Reading a modelled nanobody interface on a cupin protein, step by step

The target is a cupin type-2 domain-containing protein from the Terrabacteria group: MTTPQIKVFRGEDHSQPDTEQTSGMSRQELAATASSWVGMVRISPGMVSGWHHQGDNDSYIYVVSGRARGEFGSGGKEHVEAGPGEVIHVPKHIVHREINPADQETLTFLVRVGLEPYVVNVDGPQG
The binder is a nanobody, a single antibody domain, and its starting sequence is: QVQLQESGGGLVQPGGSLRLSCAASGSIDDNTTVGWYRQDPGKGRELVALINFNDRPFYAGSVKGRFTISRDNAKNTVYLEMSSLKPEDTAVYYCNAIIIEGGRVDGEFWGQGTQVTVSS

Predicted structure:
């Protein structure tokens, strides 16, 4: 067993690639453990994700710059929007999608807590 | 407001090409983000490609370099050119349009879907 250590994860020290699920969303991992993932997410203007949930994971999304919109709820009729300095909490199992409806890039800091699967695509919210 | 109708699906061998079309009954001009999604049996719809309201295209990593989305606003039509098709591309393909006004989502519309099957 190793003794737990306090660590600093520096973006410039990572050798590692930003990965894109699509060409309009990129993720840069900063840190990961067996049950958590922390990173930066960039969302291009006009990007709309598919409907999905994150299984047993909670997500906490801090908006660094730009604007973030989430849609959810029955028929997809509920929404939240957040700007810089604000946090969106996406609870476990909540069907939602992400949208950047603005004309500038959105930069967020994402903390995801839980185990795989991280993303489960679905047809849409219940009516 | 907007009704969407897909066409161009069918059966094709691996490595083949198809062109999907999506005709809109209303305007899909420069305030509309349009796109294509696909759905595998037993799974939810997955984004394949979209063109945002500034005519910038975006692609899922799995299709980048093989698929090209375009639109012709004069004809109110969105196209998906698919090449180098793989069995994994087999799915029902849906056209989608999202109207954005003043930086906000104002409406969303879906087509009925068209089947694409890639098999030998």
């Amino acid at each position: 067993m190793t003794t737990p250590q306090i660590k600093v994860f520096r973006g410039e020290d990572h050798s590692q690639p930003d990965t894109e699920q699509t060409s309009g969303m990129s993720r840069q991992e900063l840190a990961a453990t067996a049950s958590s993932w922390v990173g930066m997410v960039r969302i291009s203007p006009g990007m709309v994700s598919g409907w999905h949930h994150q299984g047993d994971n909670d997500s906490y999304i801090y908006v660094v710059s730009g604007r973030a919109r989430g849609e959810f709820g029955s028929g997809g009729k509920e929404h939240v929007e957040a700007g810089p300095g604000e946090v969106i909490h996406v609870p476990k199992h909540i069907v939602h999608r992400e949208i950047n409806p603005a004309d500038q890039e959105t930069l967020t800091f994402l903390v995801r807590v839980g185990l795989e699967p991280y993303v489960v695509n679905v047809d849409g919210p219940q009516g | 407001q907007v009704q969407l109708q897909e066409s161009g699906g069918g059966l094709v061998q691996p490595g083949g090409s198809l062109r999907l079309s999506c005709a809109a009954s209303g305007s899909i001009d420069d305030n509309t983000t349009v796109g294509w999604y696909r759905q595998d049996p037993g799974k939810g719809r997955e984004l394949v490609a979209l063109i945002n309201f500034n005519d910038r295209p975006f692609y899922a990593g799995s299709v980048k370099g093989r698929f090209t989305i375009s639109r012709d606003n004069a004809k109110n039509t969105v196209y998906l050119e698919m090449s180098s098709l793989k069995p994994e591309d087999t799915a029902v393909y849906y056209c989608n349009a999202i109207i954005i006004e003043g930086g906000r989502v104002d409406g969303e519309f879906w087509g009925q879907g068209t089947q694409v099957t890639v098999s030998s």

Residues are numbered sequentially along each chain, not by an antibody scheme. Every structure here is a computed model, and every outcome is inferred from how a structure prediction model rates the interface; nothing has been measured.

The site on the target combines loops (Glu20 to Gly24, Ser44 to Trp51, Pro101 to Asp103, Asn121 to Asp123) with strand residues that include Arg69, Glu81, Arg97 and Ile99. In the starting model, the binder's second loop covers the first two stretches: Leu50 lies against the target's Met47, Phe58 against Gly24, Ser44 and Met47, and Asn52 hydrogen-bonds to the backbone of Pro45. From the third loop, Ile98 meets Val48, Ile100 meets Pro101, Val105 meets Ile99, and Glu108 forms a salt bridge with Arg97.

Step 1 combines I98V + E108D. Ile98 rests on the target's Val48, and Glu108 pairs with Arg97. The combination is computed to be favorable and becomes the current lead. Asp108 keeps the salt bridge, while Val98 touches Val48 and Arg97 only lightly. Nearby, the binder's Thr33 gains a hydrogen bond to the backbone of Gly46. The smaller side chains may let the loops settle closer, though the two substitutions cannot be separated.

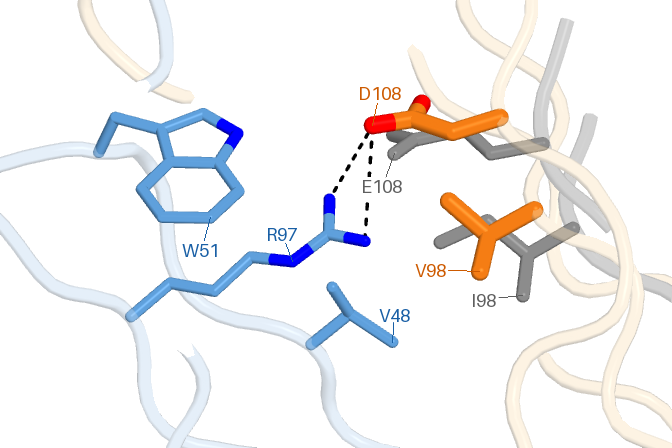
I98V + E108D near the target's Val48, Trp51 and Arg97, with old side chains in gray, new ones in orange and target residues in blue. Each close-up shows one of several predicted models, with close polar atoms joined by dashes; only those that persist from model to model count as bonds in the text.

Step 2 tries T33M + L50K. In the current lead, Thr33 hydrogen-bonds to the backbone of Gly46 and touches Val48, while Leu50 sits against Met47 and Val48. Predicted binding is strongly reduced, and the lead stands. The model finds no reliable placement for either new side chain. Lysine probably suits this spot poorly, since it brings a charge to a greasy patch.

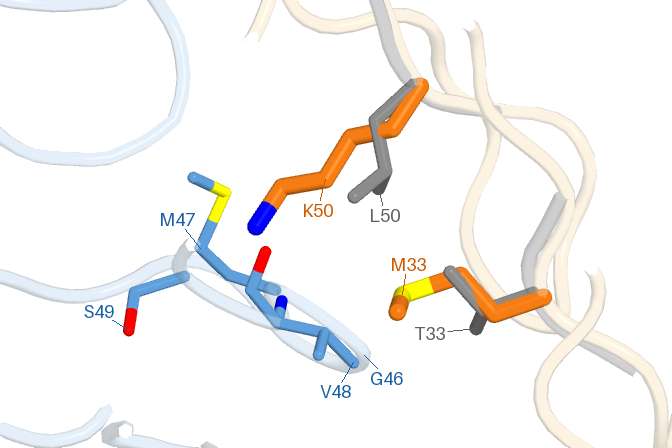
T33M + L50K laid onto the earlier design's pose, near the target's Gly46, Met47, Val48 and Ser49.

Step 3 pairs L50Y + G102T. Leu50 has the same two hydrophobic neighbors, and Gly102, in the third loop, has no steady contact with the target. This pair is computed to be highly unfavorable, so it is dropped. Neither new residue is placed with confidence. Tyrosine may be too bulky for the space leucine fills, but G102T could also contribute.

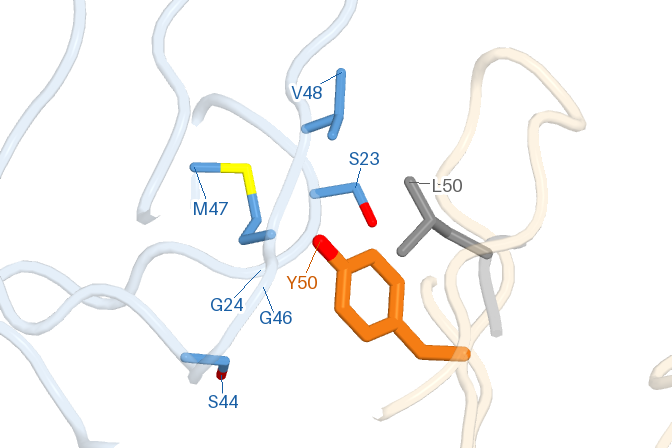
L50Y near the target's Ser23, Gly24, Ser44, Gly46, Met47 and Val48.

Step 4 changes I99V + G102N, two third-loop positions without steady target contacts. Predicted binding is essentially unchanged, and the current lead is kept. The new side chains also make no steady contact, which fits the flat result.

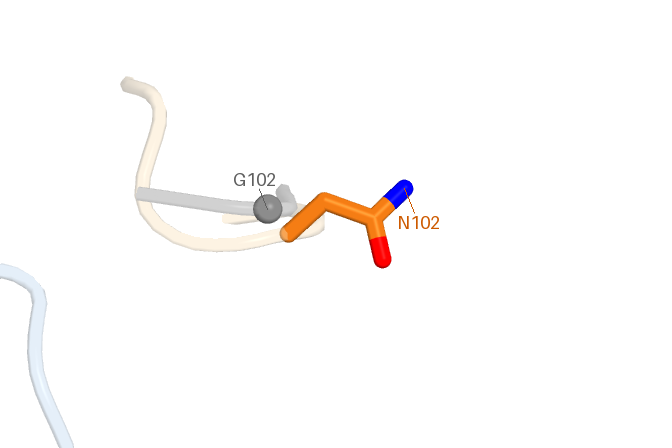
G102N in the third loop, where no target residue is close enough to be drawn.

Step 5 introduces L50W + R56I. Leu50 still lies on Met47 and Val48, and Arg56 only grazes Ser44 and Pro45. The pair is expected to reduce affinity greatly, and it is not carried forward. Both replacements lack a dependable pose. As with tyrosine, the size of tryptophan is a plausible problem at position 50.

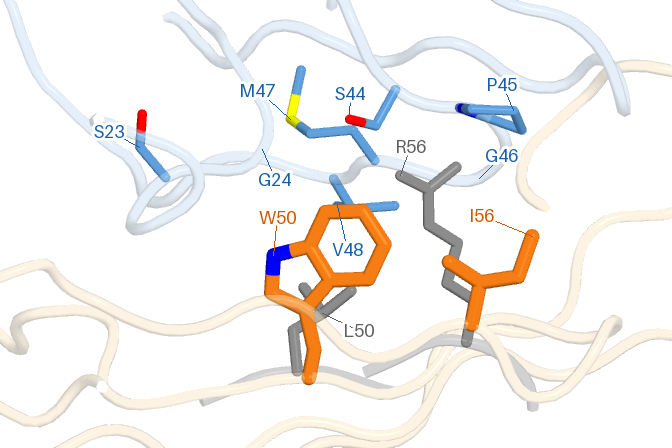
L50W + R56I near the target's Ser23, Gly24, Ser44, Pro45, Gly46, Met47 and Val48.

Step 6 makes N52T + R56N. Asn52 hydrogen-bonds to the backbone of Pro45 and rests on Gly46; Arg56 makes its slight contact with Ser44 and Pro45. Predicted binding is improved, and both substitutions join the current lead. Yet Thr52 keeps only the Gly46 contact, Asn56 has no steady partner, and Leu50 and Phe58 each lose a neighbor. The listed contacts therefore do not explain the gain.

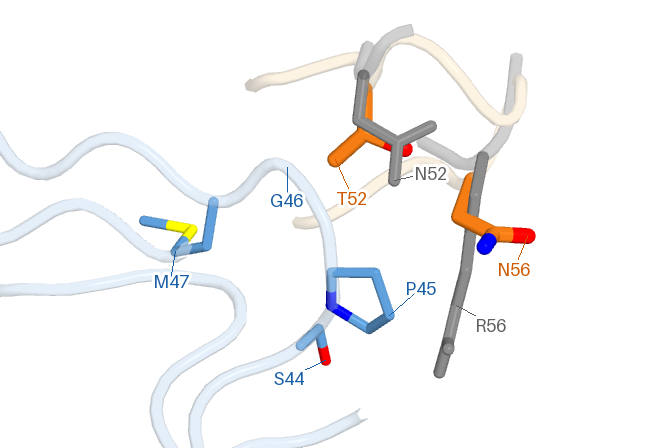
N52T + R56N near the target's Ser44, Pro45, Gly46 and Met47.

Step 7 tests F58E + V98L. Phe58 covers Ser23, Gly24 and Ser44, while Val98 lies against Val48. The outcome is computed to be strongly unfavorable, leaving the lead as it was. Glu58 gains a hydrogen bond to Ser44 but gives up the broader contact; Leu98 still meets Val48. Swapping an aromatic ring for a charged chain is a likely part of the cost.

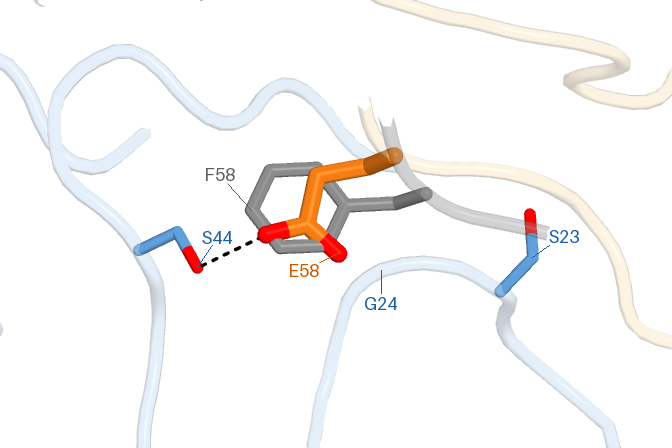
F58E near the target's Ser23, Gly24 and Ser44.

Step 8 brings V105T + D108R. Val105 contacts Arg69 and Ile99, and Asp108 holds the salt bridge with Arg97. Together these substitutions are expected to reduce affinity sharply, and the lead does not change. Neither side chain has a trustworthy position. Arg108 would set positive charge against positive charge at Arg97, a probable source of trouble.

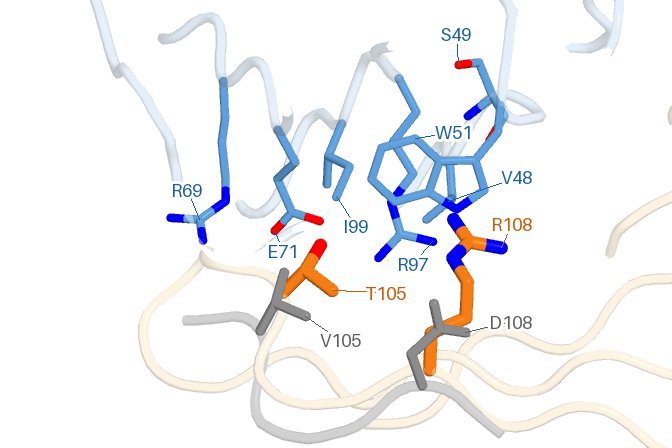
V105T + D108R laid onto the earlier design's pose, near the target's Val48, Ser49, Trp51, Arg69, Glu71, Arg97 and Ile99.

Step 9 substitutes L50I + F58L. Leu50 now touches Met47 alone, and Phe58 covers Ser23, Gly24 and Ser44. Predicted binding falls heavily, so neither is retained. Ile50 still reaches Met47, but Leu58 loses Ser23, the whole pose shifts, and Val105 no longer meets Ile99. Leucine may simply fill less space than the aromatic ring at 58.

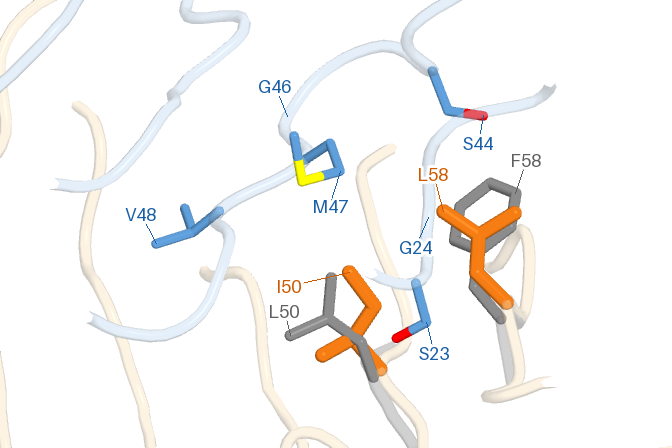
L50I + F58L near the target's Ser23, Gly24, Ser44, Gly46, Met47 and Val48.

Step 10 places two leucines side by side, F53L + N54L. Phe53 lies over Gly46, and Asn54 lightly touches Pro45 and the target's Asp103. The double change is computed to be very unfavorable and is set aside. Both leucines lack a confident pose. At 53, a smaller side chain may cover Gly46 less well.

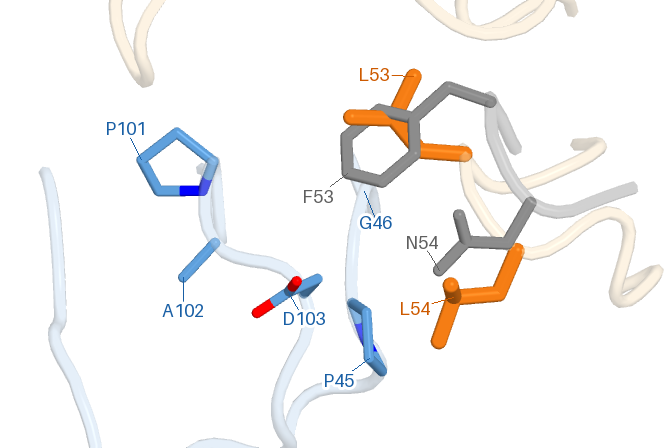
F53L + N54L laid onto the earlier design's pose, near the target's Pro45, Gly46, Pro101, Ala102 and Asp103.

Step 11 combines Y59W + D108Y. Tyr59 hydrogen-bonds to Ser23 through its own backbone, and Asp108 pairs with Arg97. A large loss of affinity is expected, and the current lead remains. No firm placement emerges for either residue. Tyrosine at 108 lacks the negative charge that can pair with Arg97, which may account for part of the loss.

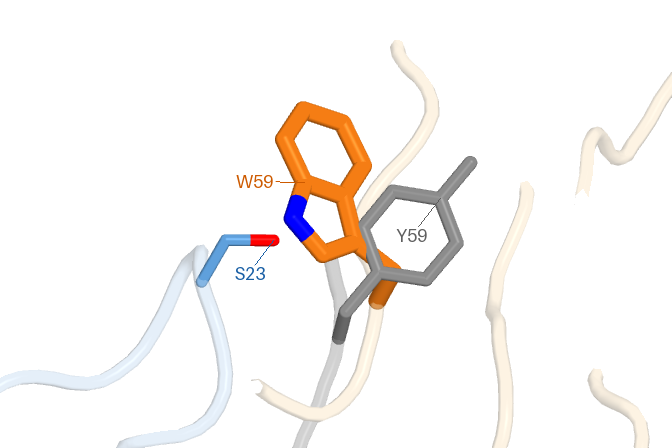
Y59W near the target's Ser23.

Step 12 moves away from direct contact with D30S + G102N. Neither Asp30, in the first loop, nor Gly102 steadily touches the target. Predicted binding is improved, and both substitutions are carried forward. Ser30 and Asn102 make no steady contacts either, so the interface offers no explanation. G102N made no difference alongside I99V earlier, which hints at D30S without proving its role.

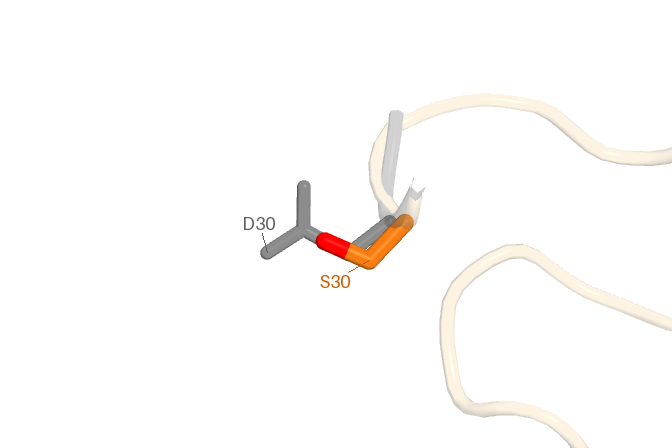
D30S in the first loop, where no target residue is close enough to be drawn.

Step 13 returns to two earlier positions with Y59K + D108N. Tyr59 shares a backbone-to-backbone hydrogen bond with Ser23, and Asp108 keeps its salt bridge. Predicted binding is greatly reduced; the lead is unaltered. Neither replacement is confidently positioned. Asparagine is close to aspartate in size but uncharged, so losing the salt bridge is a reasonable suspect.

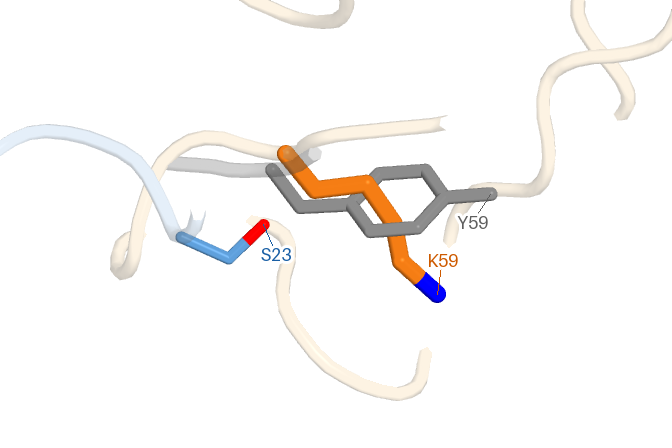
Y59K near the target's Ser23.

Step 14 enlarges two positions, T33Q + G103Y. Thr33 hydrogen-bonds to the backbone of Gly46 and meets Val48; the binder's Gly103 lightly touches Arg67, Glu81 and Pro101. The result is computed to be strongly unfavorable, and neither substitution is kept. Both new side chains are poorly defined in the model. Their added bulk may not fit where small residues sat.

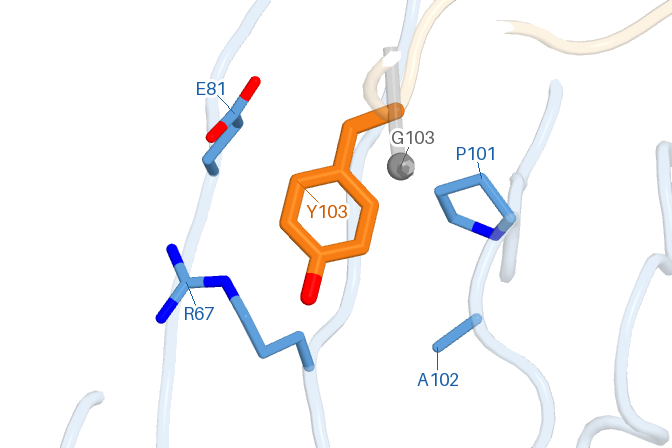
G103Y near the target's Arg67, Glu81, Pro101 and Ala102.

Step 15 examines V98I + G103D. Val98 lies on Val48, and the binder's Gly103 has the same light contacts as before. The pair is expected to reduce affinity, though less drastically than many others, and the lead stays. Ile98 keeps Val48, and Asn54 gains a hydrogen bond to the target's Asp103. However, Arg45 loses its backbone pairing with Val122. The binder's new Asp103 also sits near Glu81, where like charges probably repel.

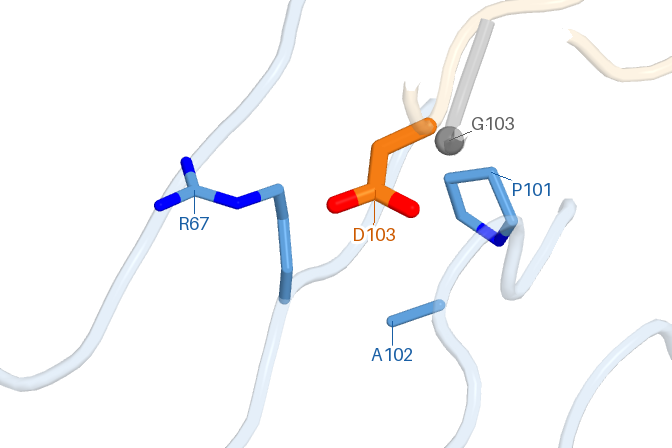
G103D near the target's Arg67, Pro101 and Ala102.

Step 16 tries F53H + V105E. Phe53 covers Gly46 and the target's Asp103, while Val105 touches Arg69 and Ile99. Predicted binding drops severely, and the current lead holds. The model places neither residue reliably. Histidine is aromatic but smaller and more polar than phenylalanine, so it may cover Gly46 less well.

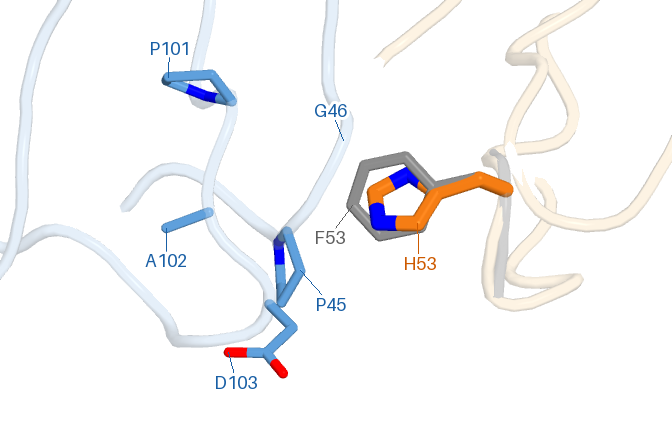
F53H laid onto the earlier design's pose, near the target's Pro45, Gly46, Pro101, Ala102 and Asp103.

The best design overall is therefore the lead from step 12, which carries D30S, N52T, R56N, I98V, G102N and E108D. It is predicted to bind far better than the start, with moderate confidence in its interface: QVQLQESGGGLVQPGGSLRLSCAASGSIDSNTTVGWYRQDPGKGRELVALITFNDNPFYAGSVKGRFTISRDNAKNTVYLEMSSLKPEDTAVYYCNAVIIENGRVDGDFWGQGTQVTVSS

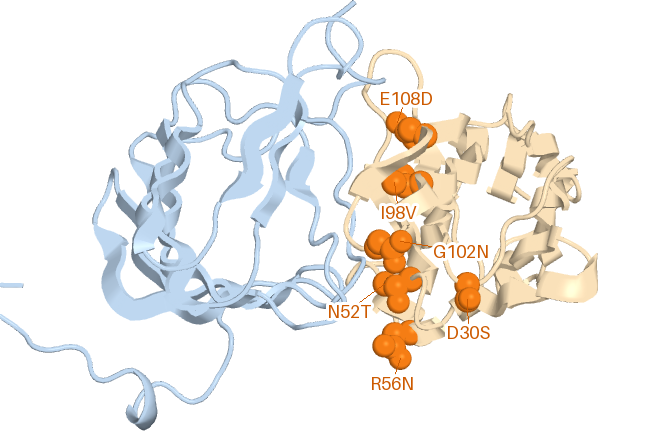
The whole final complex, with the target in pale blue, the binder in pale orange and the side chains that differ from the start as orange spheres.

What does this target want from a binder? The predictions favor a medium-sized hydrophobic residue at 50, against Met47: leucine outlasts lysine, tyrosine, tryptophan and isoleucine, though each was tried with a partner. They favor phenylalanine at 53, over Gly46, and at 58, beside Ser23, Gly24 and Ser44. Small threonine suits 33, where it reaches the backbone of Gly46, and valine suits 98 and 105, near Val48 and Ile99. At 108, a negative charge should face Arg97; aspartate and glutamate both form that salt bridge, while arginine, tyrosine and asparagine all appear in much weaker predictions. Tyrosine at 59 is best left alone, although its recorded contact is through the backbone. It also seems wise to avoid bulk or negative charge at 103. Positions 30, 52, 56 and 102 look more open to change, but why their substitutions help remains unclear. Because every step changed two residues, these preferences are guides to test, not settled rules.